Nanobody substitutions against a Bradyrhizobium RelE/ParE family toxin

The target was a type II toxin-antitoxin system RelE/ParE family toxin from Bradyrhizobium.

Target sequence: MRPVKLRFAPRARNDIDDIHEYIAERNKRAATAVVRQIRLTCELLARYPRLGRETDMPEVKVFPTSRYPYLIYHRITEQEIIIIHVRDGRRDTPKAGELGT

Starting nanobody, numbered sequentially along the chain: DVQLVESGGGLVQPGGSLRLSCAASGFNVNLYIMGWFRQAPGKEREFIGAISWDGSETYYAISERGRFTISRDNSKNTLYLQMNSLRPEDTAVYYCAAIFLLATGILDPEDYEYWGQGTLVTVSS

Here is the predicted structure of the unmutated complex.
């Protein structure tokens, strides 16, 4: 089975941009590694579209990255996978650093 | 504002070499695949090659393999095209273009979201 076309919605692009810039301020190599893992996970989802868990939102699935705590929200059709949101699952809980900034 | 600005075009004799540059601004170039296209008069825009967002992979059209080299310097937000052994058939407007992290569709101009204005390369004696 051939991979479906992989696309990124505007929100997901902004999410990835924000993640990259936030990490790169302190460690450019780490920022690259995180983005690479996000991309590899998205490519995995394009190859195996049955991966991912259903969400409360219609036709939206979620799948975690393997080495980092990011959640990849996506929508799949017969022709493409659209990445709609990428978030750090840990950022739902305030961190001490966020409170001090 | 997003900008891609090509430079380095000009008149060159057959067999010569030319290096094109593409300066990028207004977006995080570290998240984009960068590509080169060209368009000769009366022809459709033709894929030349592309380089991955982190610079680890390059892709070339079969007809251009061996004569052209794509590179990028993300610290300078710049993409390069080194062209050697130029021929009159290489006469065209050369464009750089960018597409976000996408692994598919790099050959198709319709999938690229940002484009430069183009720089003219003329190969003539």
């Amino acid at each position: 089975m051939r991979p479906v076309k992989l696309r990124f919605a505007p929100r997901a692009r902004n999410d990835i941009d924000d993640i990259h810039e936030y990490i790169a301020e302190r460690n450019k190599r780490a920022a690259t590694a995180v983005v690479r893992q996000i991309r590899l996970t998205c490519e995995l989802l394009a190859r195996y579209p049955r991966l991912g868990r259903e969400t409360d939102m219609p036709e939206v699935k979620v799948f975690p990255t393997s080495r980092y705590p990011y959640l990849i929200y996506h929508r799949i059709t017969e022709q493409e996978i659209i990445i709609i949101h990428v978030r750090d699952g840990r950022r739902d809980t305030p961190k001490a650093g966020e409170l001090g900034t | 504002d997003v900008q891609l600005v090509e430079s380095g075009g000009g008149l060159v004799q057959p067999g010569g070499s030319l290096r094109l540059s593409c300066a990028a601004s207004g977006f995080n170039v570290n998240l984009y695949i960068m590509g080169w296209f060209r368009q000769a008069p009366g022809k459709e825009r033709e894929f030349i090659g592309a380089i991955s967002w982190d610079g680890s992979e390059t892709y070339y059209a079969i007809s251009e393999r061996g004569r052209f080299t794509i590179s990028r310097d993300n610290s300078k937000n710049t993409l390069y095209l080194q062209m050697n052994s130029l021929r009159p058939e290489d006469t065209a407007v050369y464009y750089c273009a960018a597409i976000f992290l996408l692994a598919t569709g790099i050959l198709d101009p319709e999938d690229y979201e940002y484009w430069g204005q183009g720089t003219l390369v003329t190969v003539s004696s």

All structures and outcomes here are computed predictions rather than measurements, and real binding may differ.

The first variant, N28→L + F100→E, ranked far worse than its parent, the starting nanobody. N28 in CDR1 had hydrogen bonded to target D17 and H20, while F100 in CDR3 had rested against target F8, R13 and I16. The variant could not be placed reliably. Losing a polar partner or putting a charge into a largely nonpolar patch could each explain that.

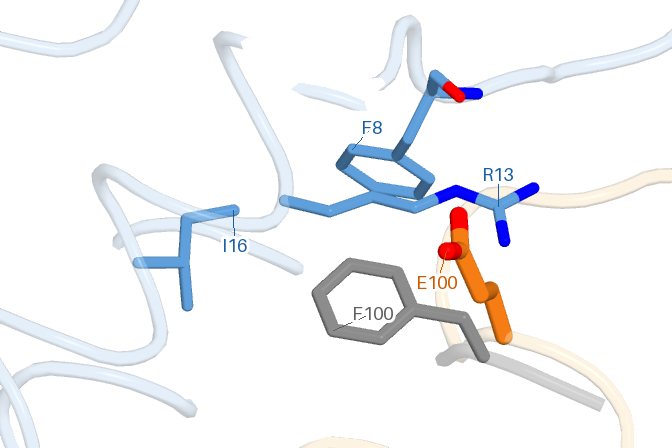
F100→E laid onto the parent's pose, with the old side chain gray, the new one orange and target F8, R13 and I16 blue. Throughout, dashed lines are the polar contacts of just the one model drawn; the description keeps to bonds found in a majority of the models.

V29→F + I106→V left predicted affinity about the same, and the parent was kept. Neither binder position, 29 in CDR1 or 106 in CDR3, made a steady contact with the toxin before or after, which may be why the size changes were tolerated.

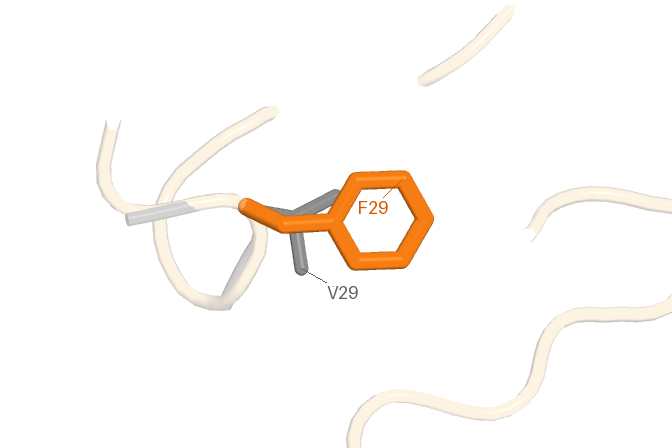
V29→F, with no target residue near enough to draw.

A103→G + T104→L was predicted to impair binding severely. These CDR3 residues had only grazed the toxin, A103 at target R39 and E43 and T104 at target K5 and L6, yet no dependable binding mode emerged. Such light contacts hardly explain the loss. Glycine may have loosened the loop, or leucine may have fitted poorly.

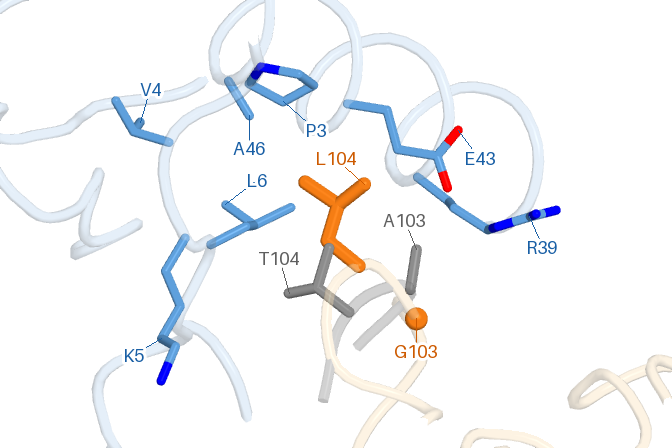
A103→G + T104→L, with target residues including K5, L6, R39 and E43.

Predicted affinity decreased sharply with D54→S + L102→P. D54 in CDR2 had formed a salt bridge with target R36, and L102 in CDR3 had leaned on target L6. The new complex was too uncertain to interpret. Serine removes the charge, while proline restricts the backbone and offers less hydrophobic reach, so either could have been responsible.

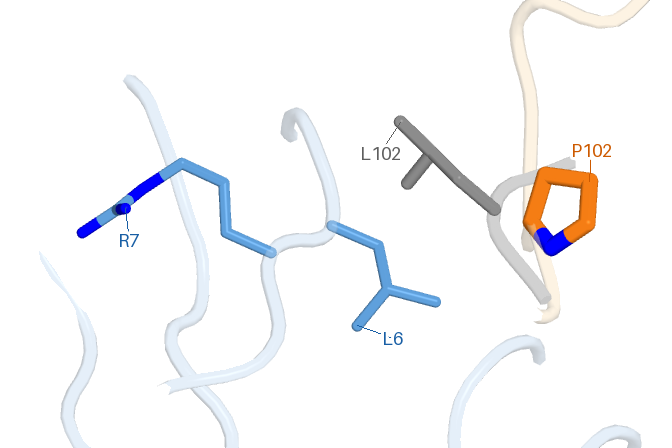
L102→P beside target L6 and R7.

G105→T + L107→T ranked far better and became the parent. Neither CDR3 position had a lasting contact with the toxin in either design, so the contacts do not explain the gain. Threonine is less flexible than glycine and more polar than leucine, and one or both substitutions may have favored a suitable loop shape.

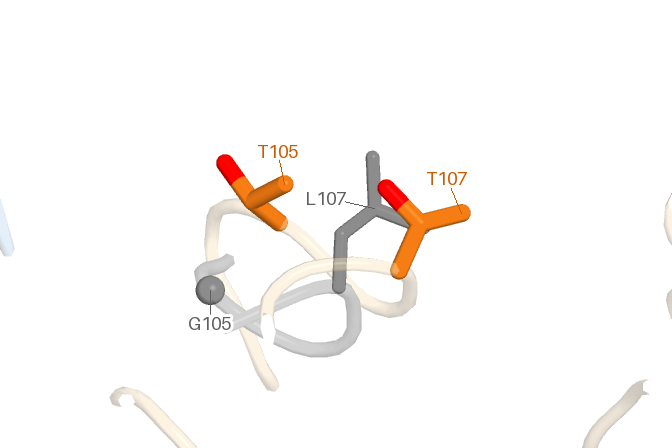
G105→T + L107→T, with no target residue close enough to show.

D54→M caused a large decrease in predicted affinity. The salt bridge to target R36 gave way to a glancing contact with target T32. In CDR3, L101 also lost its packing against target V35, and L102 against target F8. As a single substitution, this suggested that an acid facing the arginine was worth much more than a flexible hydrophobic chain.

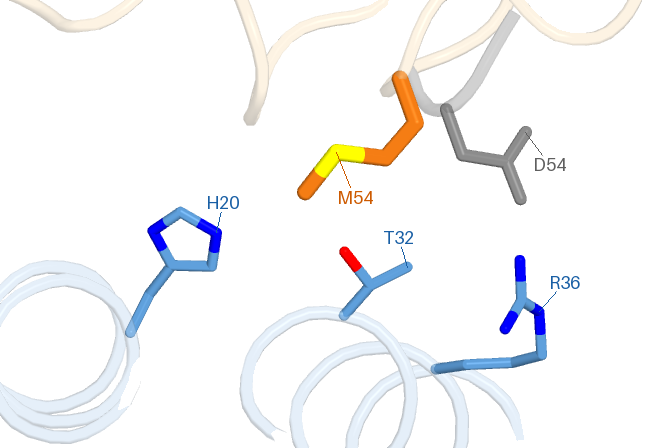
D54→M with target H20, T32 and R36.

T104→D ranked about level with the parent and was not kept. Where threonine had brushed target K5 and L6, aspartate packed against K5 and hydrogen bonded to the L6 backbone. Binder L101 lost its contact with target V35, however, so the gains and the loss may have offset each other.

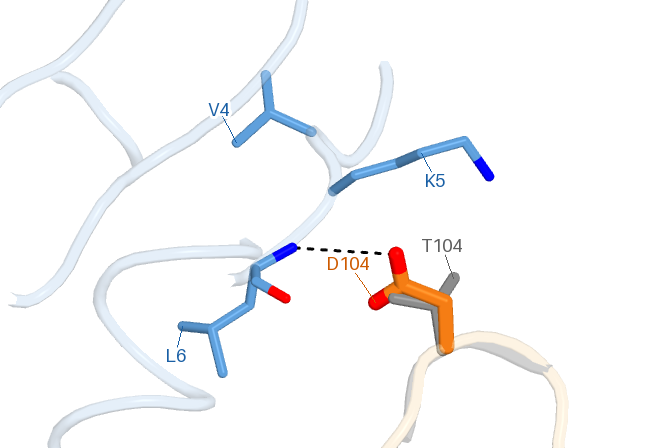
T104→D next to target V4, K5 and L6.

W53→F was predicted to improve binding and was carried forward. The smaller CDR2 ring kept tryptophan's contacts with V35, R36 and R39 on a target helix, but gave up target T32. Binder D54 picked up that threonine, and binder E57 gained a salt bridge with target R39. Meanwhile, binder L101 lost its packing against target V35 and its backbone hydrogen bond to R39. The smaller ring may have let CDR2 settle more favorably against the helix.

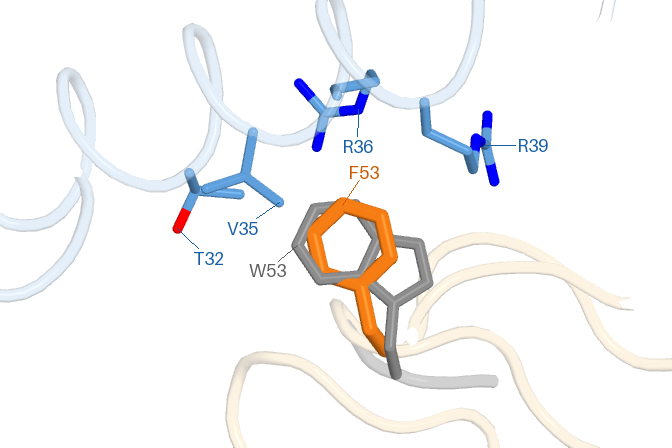
W53→F against target T32, V35, R36 and R39.

D54→L + L101→W ranked far below this new parent. Binder D54 had contacted target T32 and paired with R36, and binder L101 had sat against target F8 and R39. No trustworthy pose was found. Removing the acid had already been costly, and tryptophan may also have crowded the interface, but its share could not be separated.

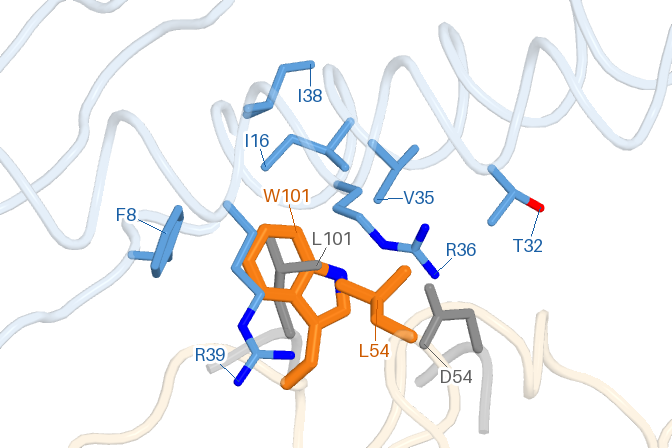
D54→L + L101→W among target residues including F8, T32, R36 and R39.

With L31→Y + E57→W, predicted affinity decreased steeply. L31 in CDR1 had nestled among target I16, D17, H20 and V35, while binder E57 had paired with target R39. The variant's placement was uncertain. Tyrosine may have been too large for the leucine's site, and tryptophan could not supply the salt bridge.

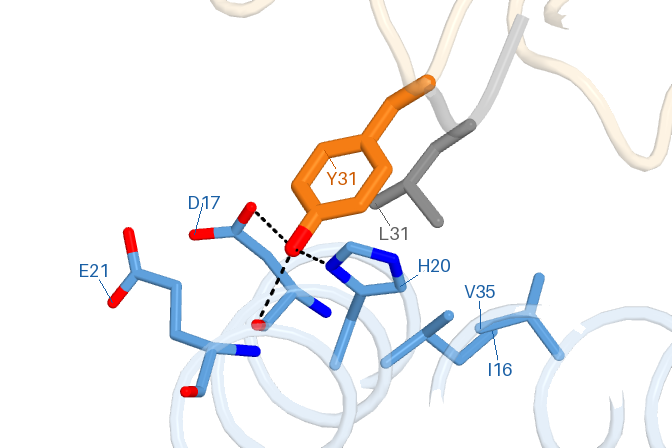
L31→Y with target I16, D17, H20, E21 and V35.

T104→N + E113→D increased predicted affinity, and this variant became the parent. By this stage, binder T104 already packed against target K5 and hydrogen bonded to the L6 backbone. Asparagine kept both contacts and added packing against L6. Further along CDR3, the shorter D113 preserved the salt bridge to target R13, although binder D111 lost its own to target K5. The extra packing or a better-placed acid could account for the gain.

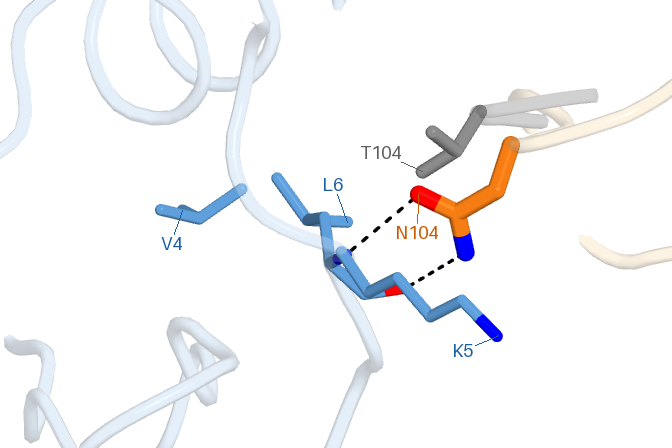
T104→N alongside target V4, K5 and L6.

F100→I + L102→E was predicted to impair binding greatly. In the parent, F100 lay against target F8, R13 and I16, and L102 against target L6, F8, R39 and E43. The variant gave no reliable complex. Isoleucine lacks the broad aromatic face, and glutamate would bring a charge close to nonpolar residues and another acid.

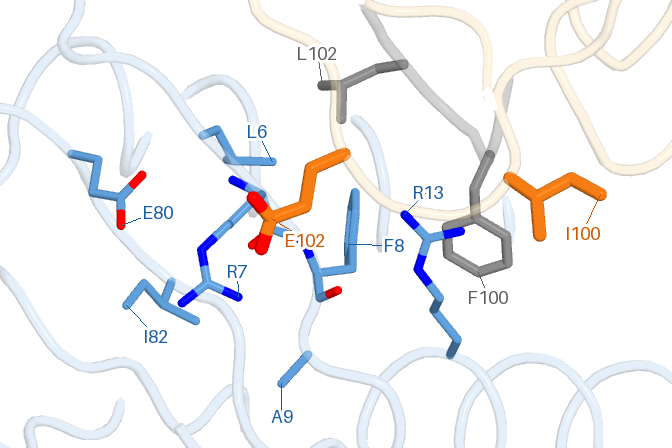
F100→I + L102→E laid onto the parent's pose, with target residues including L6, F8 and R13.

F100→E alone also ranked far worse. The ring that had covered target F8, R13 and I16 was gone, and the nanobody could no longer be positioned with confidence. An acid might seem a natural partner for arginine, but this site apparently needed nonpolar packing. At least in this parent, the substitution was damaging without N28→L.

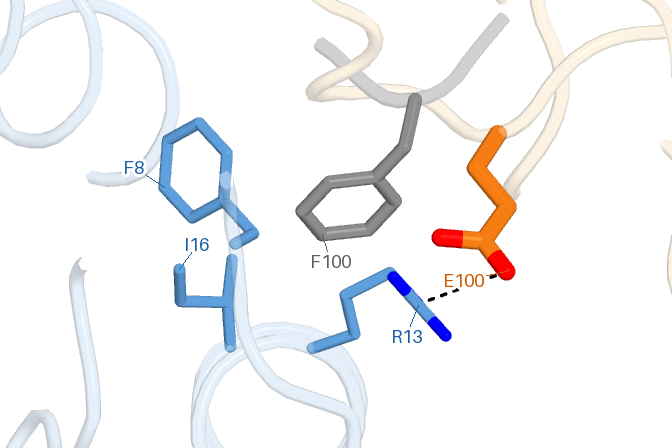
F100→E facing target F8, R13 and I16.

A large decrease in predicted affinity followed F100→N + D113→N. The pair removed both the ring lying against target F8, R13 and I16 and the charge that paired with R13, and the binding mode became unclear. This fitted a need for a hydrophobic ring at binder position 100, without establishing how much the acid at 113 mattered.

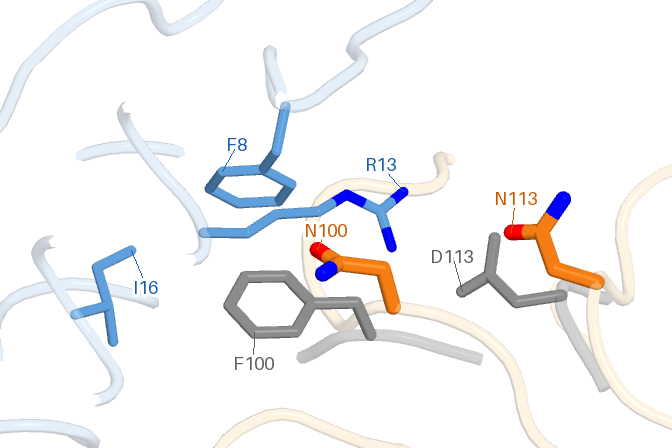
F100→N + D113→N overlaid on the parent's pose, with target F8, R13 and I16.

N28→L + N30→T ranked much worse than the parent. In CDR1, leucine lost the hydrogen bonds to target D17 and H20 and found no steady partner, while threonine only skimmed H20, against which N30 had packed. Binder N104 lost its packing against target L6 but gained a hydrogen bond to the target V4 backbone, and binder D111 regained its bridge to target K5. Those gains apparently could not offset the losses.

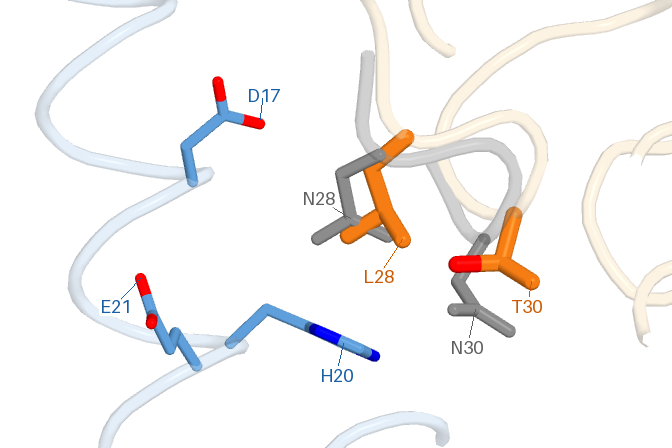
N28→L + N30→T near target D17, H20 and E21.

L31→M + Y32→N was predicted to impair binding badly. Binder L31 had fitted among target I16, D17, H20 and V35, whereas its neighbor Y32 had made only slight contact with target R13. No convincing pose resulted. Methionine may have filled the site less well than branched leucine, or the tyrosine may have supported the shape of CDR1.

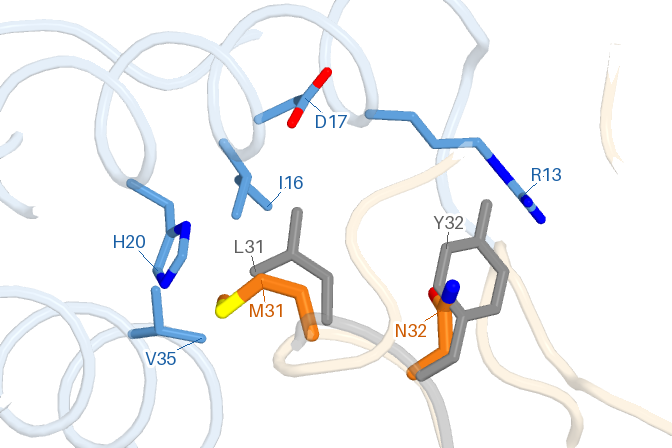
L31→M + Y32→N laid onto the parent's pose, with target R13, I16, D17, H20 and V35.

F53→H + D54→T decreased predicted affinity by a wide margin. Histidine kept the contact with target R39 but lost V35 and R36, and threonine traded the R36 salt bridge for a faint touch on target T32. Binder L102 also lost target F8. New links from binder N104 to the target V4 backbone and from binder D111 to target K5 did not rescue the variant, probably because CDR2 had lost much of its hold on the helix.

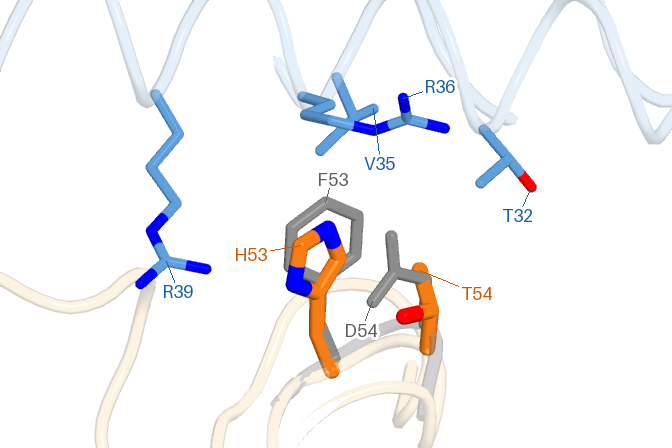
F53→H + D54→T beside target T32, V35, R36 and R39.

E57→Y + L102→K ranked far worse. Tyrosine replaced the salt bridge to target R39 with a hydrogen bond. Lysine only grazed target L6 and R39, where leucine had packed against both as well as F8 and E43. Nearby, binder N104 lost its packing and hydrogen bond with target L6. Both charges tried at binder position 102 thus accompanied large losses, suggesting a hydrophobic preference, though neither was tested alone.

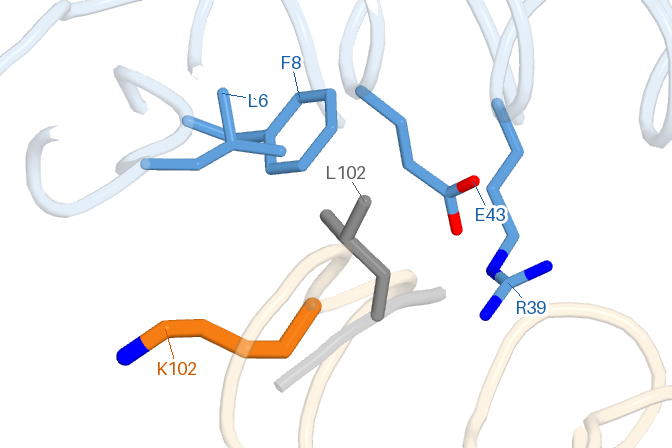
L102→K with target L6, F8, R39 and E43.

L101→D was predicted to impair binding strongly. Leucine had rested against target F8 and R39. Aspartate instead contacted target R7, hydrogen bonded to the F8 backbone and formed a salt bridge with R13. Binder D111 regained its bridge to target K5, but binder E57 lost its bridge to target R39, and binder N104 lost its packing with target K5 and its hydrogen bond to L6. The new polar contacts seemed a poor exchange for hydrophobic packing and the interactions around it.

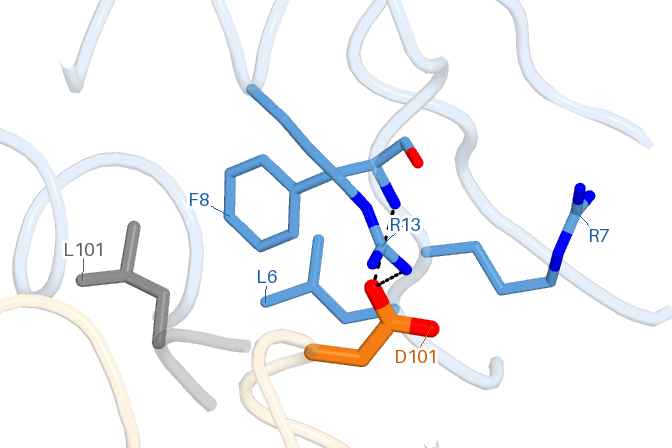
L101→D with the parent laid onto the variant's pose, showing target L6, R7, F8 and R13.

The best design overall carried W53→F + T104→N + G105→T + L107→T + E113→D. It ranked far better than the starting nanobody, and its interface was predicted with confidence.

Final sequence: DVQLVESGGGLVQPGGSLRLSCAASGFNVNLYIMGWFRQAPGKEREFIGAISFDGSETYYAISERGRFTISRDNSKNTLYLQMNSLRPEDTAVYYCAAIFLLANTITDPEDYDYWGQGTLVTVSS

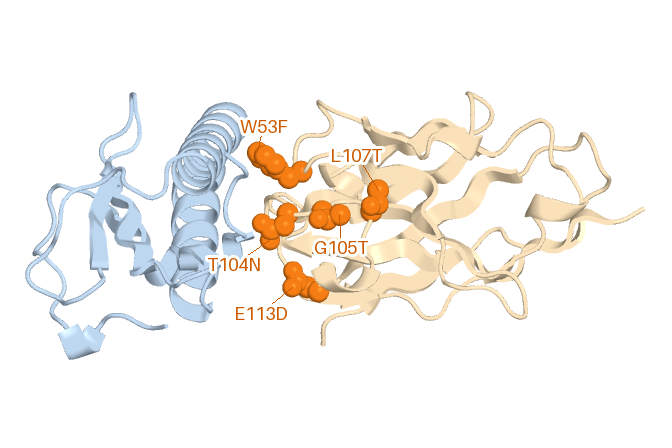
The final complex, with the target pale blue, the binder pale orange and side chains that differ from the start as orange spheres.

Against this toxin, the predictions favored a hydrophobic center on the binder: leucine at 31 against target I16 and V35, phenylalanine at 53 against target V35, R36 and R39, phenylalanine at 100 against target F8, R13 and I16, and leucines at 101 and 102 around target F8 and R39. Around that center they favored acids at binder positions 54, 57 and 113, facing target R36, R39 and R13 respectively, with the clearest evidence for 54. Binder asparagines at 28 and 30 suited the target's D17 and H20 patch, and a small polar residue at 104 reached the target L6 backbone. Threonines at binder positions 105 and 107 were favored as a pair despite making no steady target contact.

The predictions argued most directly against an acid at binder position 100 or 101 and against replacing the acid at 54 with a hydrophobic chain. Paired substitutions also cautioned against charge or proline at 102, against changing the CDR1 contact residues, and against glycine at 103 combined with leucine at 104. Extra polar contacts were not favored when they came at the expense of the central packing.